Nanobody replacements against an Rrf2 family transcriptional regulator

Target, an Rrf2 family transcriptional regulator from Chloroflexota: MLMEITRQADYAVRAMVHLGSVPPDTRVSSAAISRAQRVPLPFLTKVIAQLVHAGLVTTSRGMGGGVALTRSPEEISLLDILEAVEGPITLNRCLMRGITCELQNTCAVHDVWAEIQKHIVEELKQVSLAYLVEAQAAKSAGKPFQLPAALMRM

Starting nanobody (VHH): QVQLQESGGGLVQAGGSLRLSCTYSGQTDSIYGLGWFRQAPGKERETVATIFTVTGYIQYADAVKGRFTISRDNAKDTVYLEMNSLKPEDTAVYYCASAVLSRYSLSWDNWGQGTQVTVSS

This is the structural model for those sequences.
């Protein structure tokens, strides 16, 4: 069975990368984001509402309006974006808040799921929007991307 | 392997202006961010202004918005900080720094020696 991110999560990441790639005082219309990122406008409208609710973007109406980030791309993580549209990351039902499995105290698989989930969450939290924006722009410009050897263990 | 050298600091009266310069050299194609930071005596170092080098995205600290301008001259491998309407609270050692792409983030790994800015009342 394949583990895939949702369409909503994919679209949220695309929207946020686009917003992080424009100047800080720029508001971008939903239609412009939809065209640039090839996201159907009805889906994008719902995703933007979720991002507003999570405090990652603001919207305004009228001429000169649109969508803008609430803070620096360095202060926004991939985890923030995913949780805005998916809620807390959960690998298995027994790890969901308010769920109790009869075997929880003796189930070795429960502990394995909890540990793997913790690592996934920690890795997603370390991925900044600033990195995604700059790395994407570098790739588009043909600039070589290399991970420094000293950082391979992080 | 990026070396940074600040210049342009000094003593200035409140309300005055100053332009800081920072030249960078070495592995400059690894630079994904350039920025100005400052540290006042007894305080932690804080961000003043940053620019991402591929997109041109610029960010300012709230305390300096509208008064300071960061800019870059790629031909001279130099980043500038134009400081206008200076206040005594702006007194600090100003540092230039560069960022590399590290594992999934920008890392501010390279720092200059700093230049003193003193604003008298």

The site on the target combined helices and loops. It took in Gly20 to Asp25, Ser72 to Glu74, a largely helical stretch from Glu123 to Ala138, and residues between Phe145 and Leu151, mixing nonpolar surface with acidic side chains. Numbering is sequential along each chain and follows no antibody scheme. All structures and binding effects here were computed, and only experiments could confirm them. The starting nanobody had no reliable placement on the target.

Mutant 1 carried Y32L in CDR1 and ranked lower than the start. The replacement exchanged an aromatic ring for a smaller aliphatic side chain. Neither design could be placed with confidence, so contacts offered no explanation.

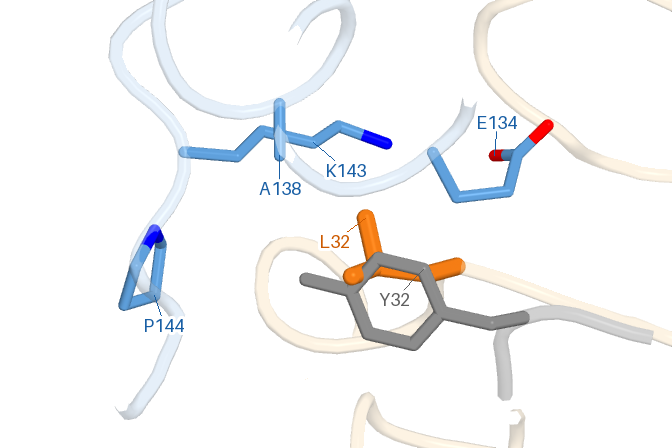
Y32L is shown with target Glu134, Ala138, Lys143 and Pro144, with the old side chain gray, the new one orange and target residues blue, as in all close-ups. These views use one predicted model apiece and draw its polar contacts as dashes; only those that persist from model to model count as bonds in the text.

Mutant 2, T55D in CDR2, was predicted to be deleterious. Aspartate brought a negative charge, possibly unwelcome at an acidic site, but without a dependable pose this was only a guess. The start remained the running best.

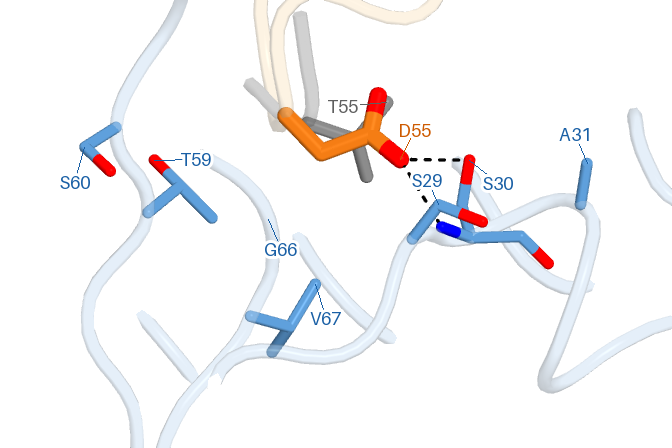
T55D is shown with the old binder laid onto the new pose, beside target Ser29, Ser30, Ala31, Thr59 and Ser60.

Mutant 3 introduced L101Q in CDR3, and predicted affinity was higher than for the start. A defined pose emerged, in which binder Gln101 lay against target Tyr131 and Phe145 and hydrogen bonded to the backbone of target Gln146. Glutamine can rest its methylenes on aromatic rings while its amide makes a bond that leucine cannot, which may have helped fix the loop in place. This mutant became the running best.

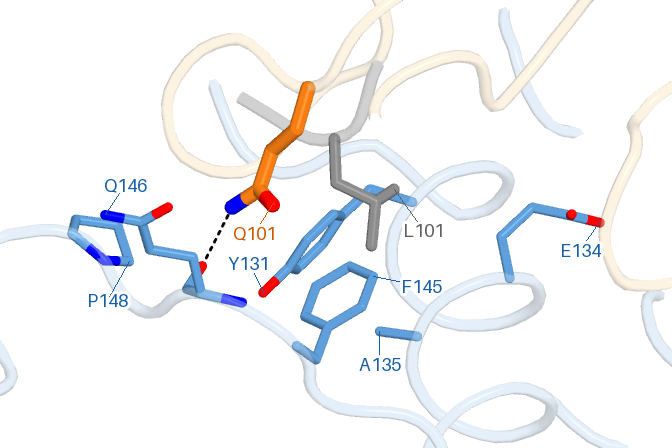
L101Q is shown among target Tyr131, Glu134, Phe145, Gln146 and Pro148.

Mutant 4 combined Y57Q in CDR2 with L106H in CDR3 and ranked far lower. In the running best, binder Tyr57 covered target Ser21, Val22, Pro23 and Pro24 and hydrogen bonded to the Ser21 backbone, while binder Leu106 rested on target Ala130 and Tyr131. The mutant had no reliable pose. Both replacements put polar groups where there had been close packing, a plausible cost that could not be assigned to either alone.

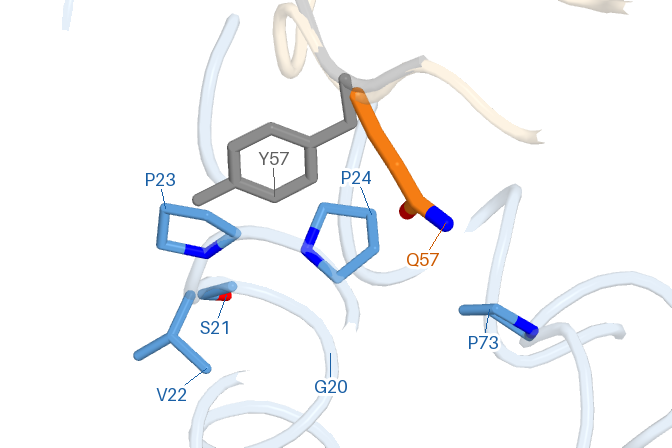
Y57Q is shown with the mutant laid onto the earlier design's pose, near target Gly20 to Pro24 and Pro73.

With Q101L and R103G, both in CDR3, mutant 5 was far less likely to bind than the running best, by the model. The reversion removed the amide that had bonded to target Gln146, and glycine removed the salt bridge between binder Arg103 and target Glu123. The binder could no longer be placed confidently. Either loss, or the added flexibility of glycine, may have contributed.

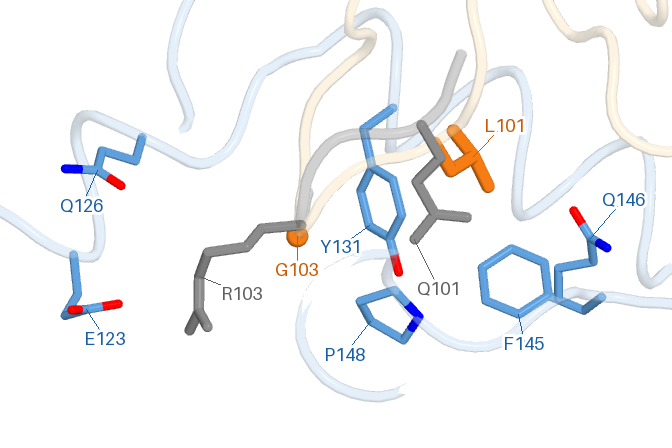
Q101L and R103G are shown with target Glu123, Gln126, Tyr131, Phe145, Gln146 and Pro148.

Mutant 6 carried Y57K alone, and predicted binding was much weaker. The pose became uncertain once the binder's tyrosine was gone from target Ser21 to Pro24. As a single replacement, it showed that position 57 was sensitive in its own right. A flexible, charged lysine was probably a poor cover for the nonpolar valine and prolines there.

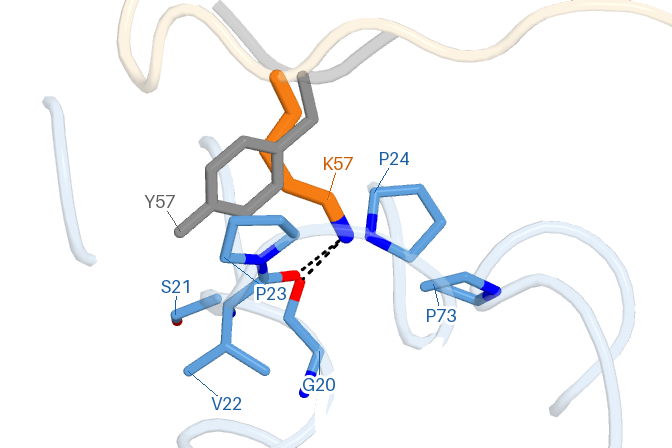
Y57K is shown beside target Gly20 to Pro24 and Pro73.

Mutant 7 made the replacements T53S, Y57S and W108S, which together were predicted to be strongly deleterious. Binder Thr53 had only grazed target Glu134, whereas binder Tyr57 had covered the target's Ser21 to Pro24 and binder Trp108 in CDR3 had hydrogen bonded to target Glu74. No dependable pose remained. Serine was probably too short to stand in for the aromatic residues, though the individual effects were not separated. Mutant 3 stayed the running best.

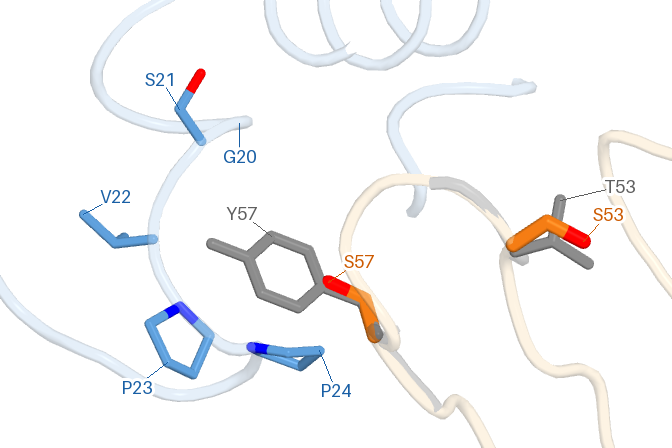
Y57S and T53S are shown with the mutant laid onto the earlier design's pose, near target Gly20 to Pro24.

Mutant 8 paired Y57L with Y104F and ranked higher. Binder Leu57 still sat against target Ser21, Val22 and Pro23, although the backbone hydrogen bond and the Pro24 contact were gone. In CDR3, binder Phe104 did what tyrosine had done, nestling among target Val127, Tyr131, Pro148 and Leu151 with a main-chain hydrogen bond to the backbone of target Ser128. Each replacement removed a hydroxyl from largely nonpolar surroundings, which may have made burial less costly. Neither could be credited alone, but the hydrogen bond at position 57 was evidently dispensable in this pairing. Both were carried forward.

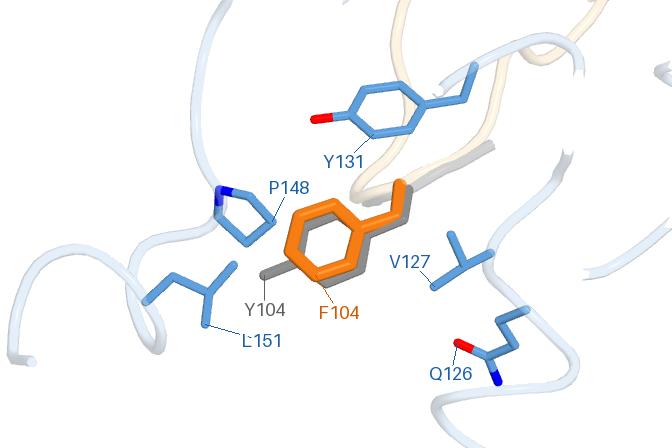
Y104F is shown among target Gln126, Val127, Tyr131, Pro148 and Leu151.

For mutant 9, with T50I, L57F and F104Y, predicted affinity was far lower than for the new running best. Binder Thr50 in CDR2 had been in marginal contact with target Glu74, and isoleucine offered that carboxylate no polar partner. The other replacements put a rigid ring where binder Leu57 had met target Ser21 to Pro23 and returned the hydroxyl to position 104. Any of these could have contributed, and the mutant gave no reliable pose to distinguish them.

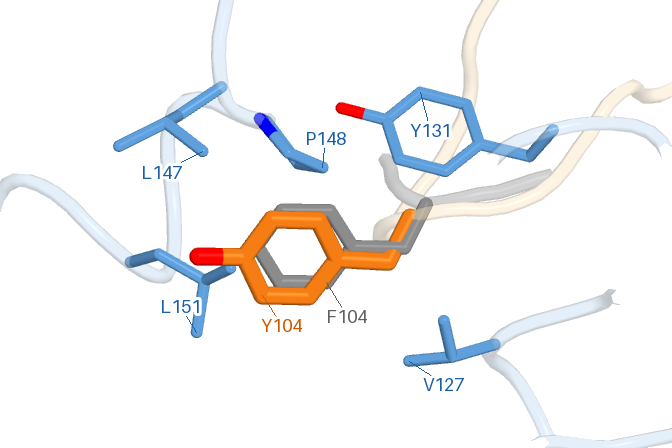
F104Y is shown with target Val127, Tyr131, Leu147, Pro148 and Leu151.

Mutant 10, I58G in CDR2 with R103K in CDR3, was predicted to be beneficial. Binder position 58 only brushed target Pro24 before and after, and binder Lys103 kept the salt bridge to target Glu123, so either basic side chain could serve there. Nearby, binder Gln59 gained contact with target Pro73. Glycine may have let its neighbour shift, but the contacts of the replaced residues did not themselves explain the gain. This became the running best.

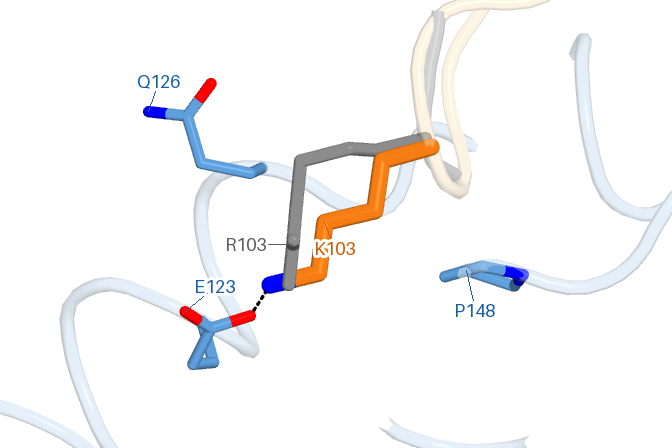
R103K is shown with target Glu123, Gln126 and Pro148.

Mutant 11 carried only L106M and ranked far lower. In the running best, binder Leu106 lay against target Tyr131 and Glu134. Methionine kept the Glu134 contact but lost Tyr131, and binder Gln101 also came away from target Phe145. Hydrophobic character alone was therefore not enough. The branched shape of leucine probably fitted this helix surface better and helped support the rest of CDR3.

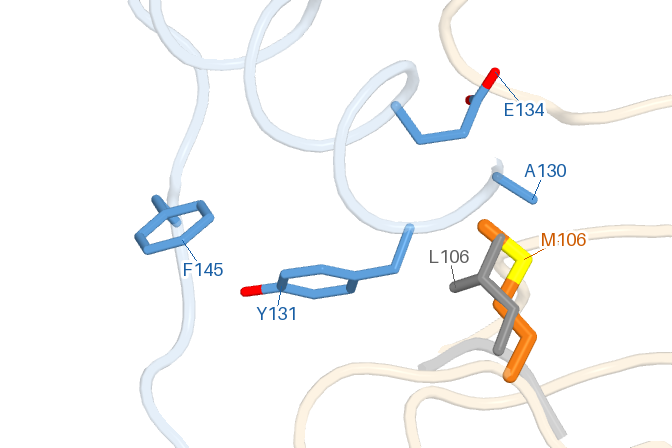
L106M is shown beside target Ala130, Tyr131, Glu134 and Phe145.

Mutant 12 brought T50N, F52W and G58I into CDR2 and was more likely to bind, by the model. Binder Asn50 hydrogen bonded to target Glu74, which threonine had scarcely reached. The larger ring of binder Trp52 kept the contacts with target Glu74 and Glu134 and extended to Ala130, while the restored Ile58 still only skimmed target Pro24. Elsewhere, binder Gln59 traded its contact with target Pro73 for a hydrogen bond to Ser72, and binder Phe104 lost its backbone bond to target Ser128. The new polar bonds and broader packing presumably outweighed the losses, and the whole set entered the running best.

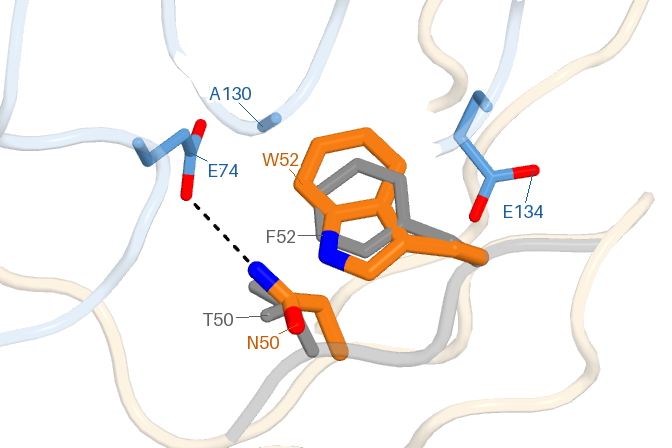
F52W and T50N are shown with target Glu74, Ala130 and Glu134.

In mutant 13, L57N and S105G made predicted binding much weaker. Binder Leu57 had covered target Ser21 to Pro23, and binder Ser105 in CDR3 had lightly touched target Gln126 and Tyr131. The mutant's placement was uncertain. Asparagine is close to leucine in size but polar, so the result fitted a need for nonpolar surface at position 57, although glycine might also have loosened CDR3.

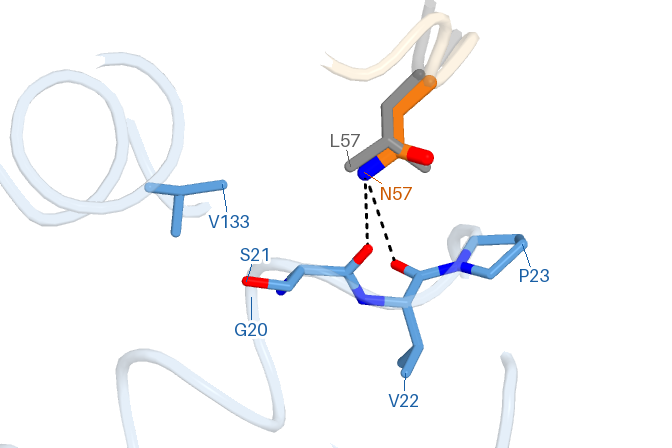
L57N is shown near target Gly20, Ser21, Val22, Pro23 and Val133.

Mutant 14, the single replacement N50L, was predicted to be strongly deleterious. The hydrogen bond to target Glu74 disappeared, and binder Leu50 made no persistent contact with the target. Because size changed little, the loss of a donor for the carboxylate was the likely cause. This agreed with the poor showing of the mutant containing T50I.

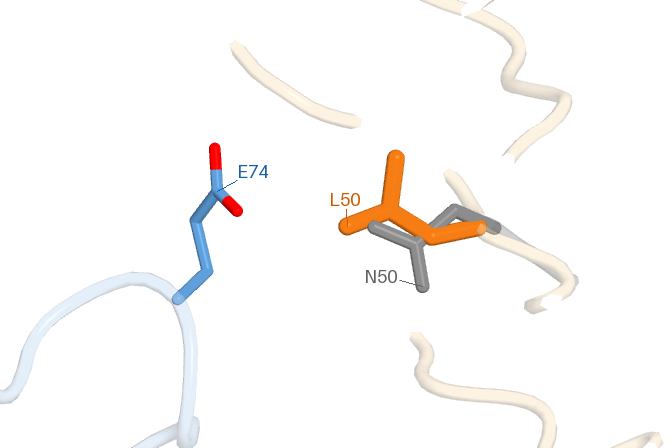
N50L is shown with target Glu74.

Mutant 15 combined T55I with L106N and ranked far lower than the running best. Binder Thr55 had rested on target Glu134 and hydrogen bonded to it through both backbone and side chain, while binder Leu106 had lain on target Tyr131 and Glu134. Isoleucine lacked the hydroxyl, and asparagine lacked leucine's nonpolar tip. Either could have accounted for the absence of a settled pose, and neither was kept.

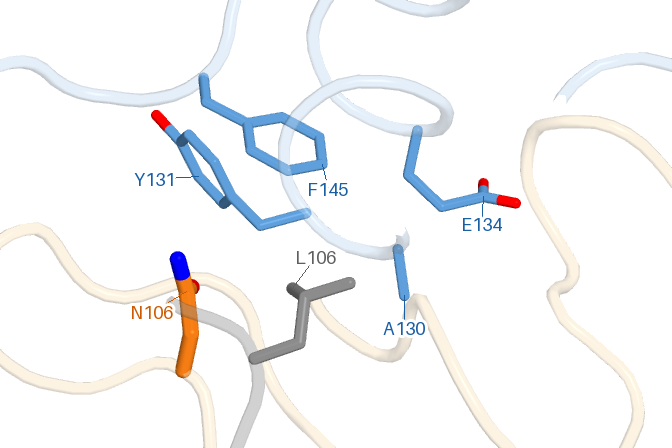
L106N is shown with the mutant laid onto the earlier design's pose, beside target Ala130, Tyr131, Glu134 and Phe145.

The overall best was mutant 12, which differed from the start by T50N, F52W, Y57L, L101Q, R103K and Y104F. It ranked far higher than the start, and its interface was predicted with moderate confidence.

Final nanobody: QVQLQESGGGLVQAGGSLRLSCTYSGQTDSIYGLGWFRQAPGKERETVANIWTVTGLIQYADAVKGRFTISRDNAKDTVYLEMNSLKPEDTAVYYCASAVQSKFSLSWDNWGQGTQVTVSS

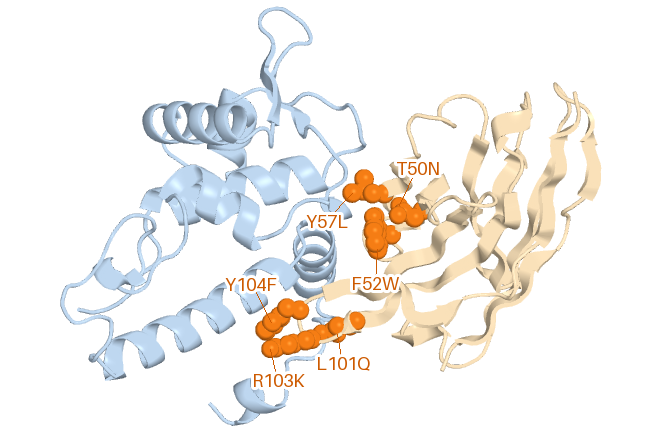
The whole final complex is shown with the target pale blue, the binder pale orange and the side chains that differ from the start as orange spheres.

In the binder's CDR3, the predictions favored nonpolar packing around target Tyr131, supported by polar anchors. Binder Phe104 covered the patch formed by target Val127, Tyr131, Pro148 and Leu151, and a branched Leu106 spanned target Tyr131 and Glu134. Binder Gln101 supplied an amide for the backbone of target Gln146 and, together with Tyr32 from CDR1, lay against target Phe145. A basic residue at binder position 103 paired with target Glu123.

In CDR2, they favored hydrogen bond donors facing the target's glutamates, with nonpolar bulk alongside. Target Glu74 accepted bonds from binder Asn50 and from Trp108 of CDR3, and target Glu134 from binder Thr55 and the Val54 backbone, while the broad ring of Trp52 reached both acids. Binder Leu57 covered target Ser21 to Pro23. Binder Val54 also met target Ala137 and Ala138, binder Gln59 bonded to target Ser72, and framework Lys65 paired with target Asp25, though these positions were never varied.

The clearest things to avoid in the binder, from single replacements, were leucine at 50 or 101, lysine at 57 and methionine at 106. Leucine at 32 and aspartate at 55 were also disfavored, but only tested before a pose had emerged. Combined replacements argued less directly against serine, asparagine or glutamine at 57, polar residues at 106, and removing the polar anchors at 55, 103 and 108. Overall, the predictions favored donors or positive charges opposite the target's acids, and closely fitting hydrophobic side chains on its nonpolar patches.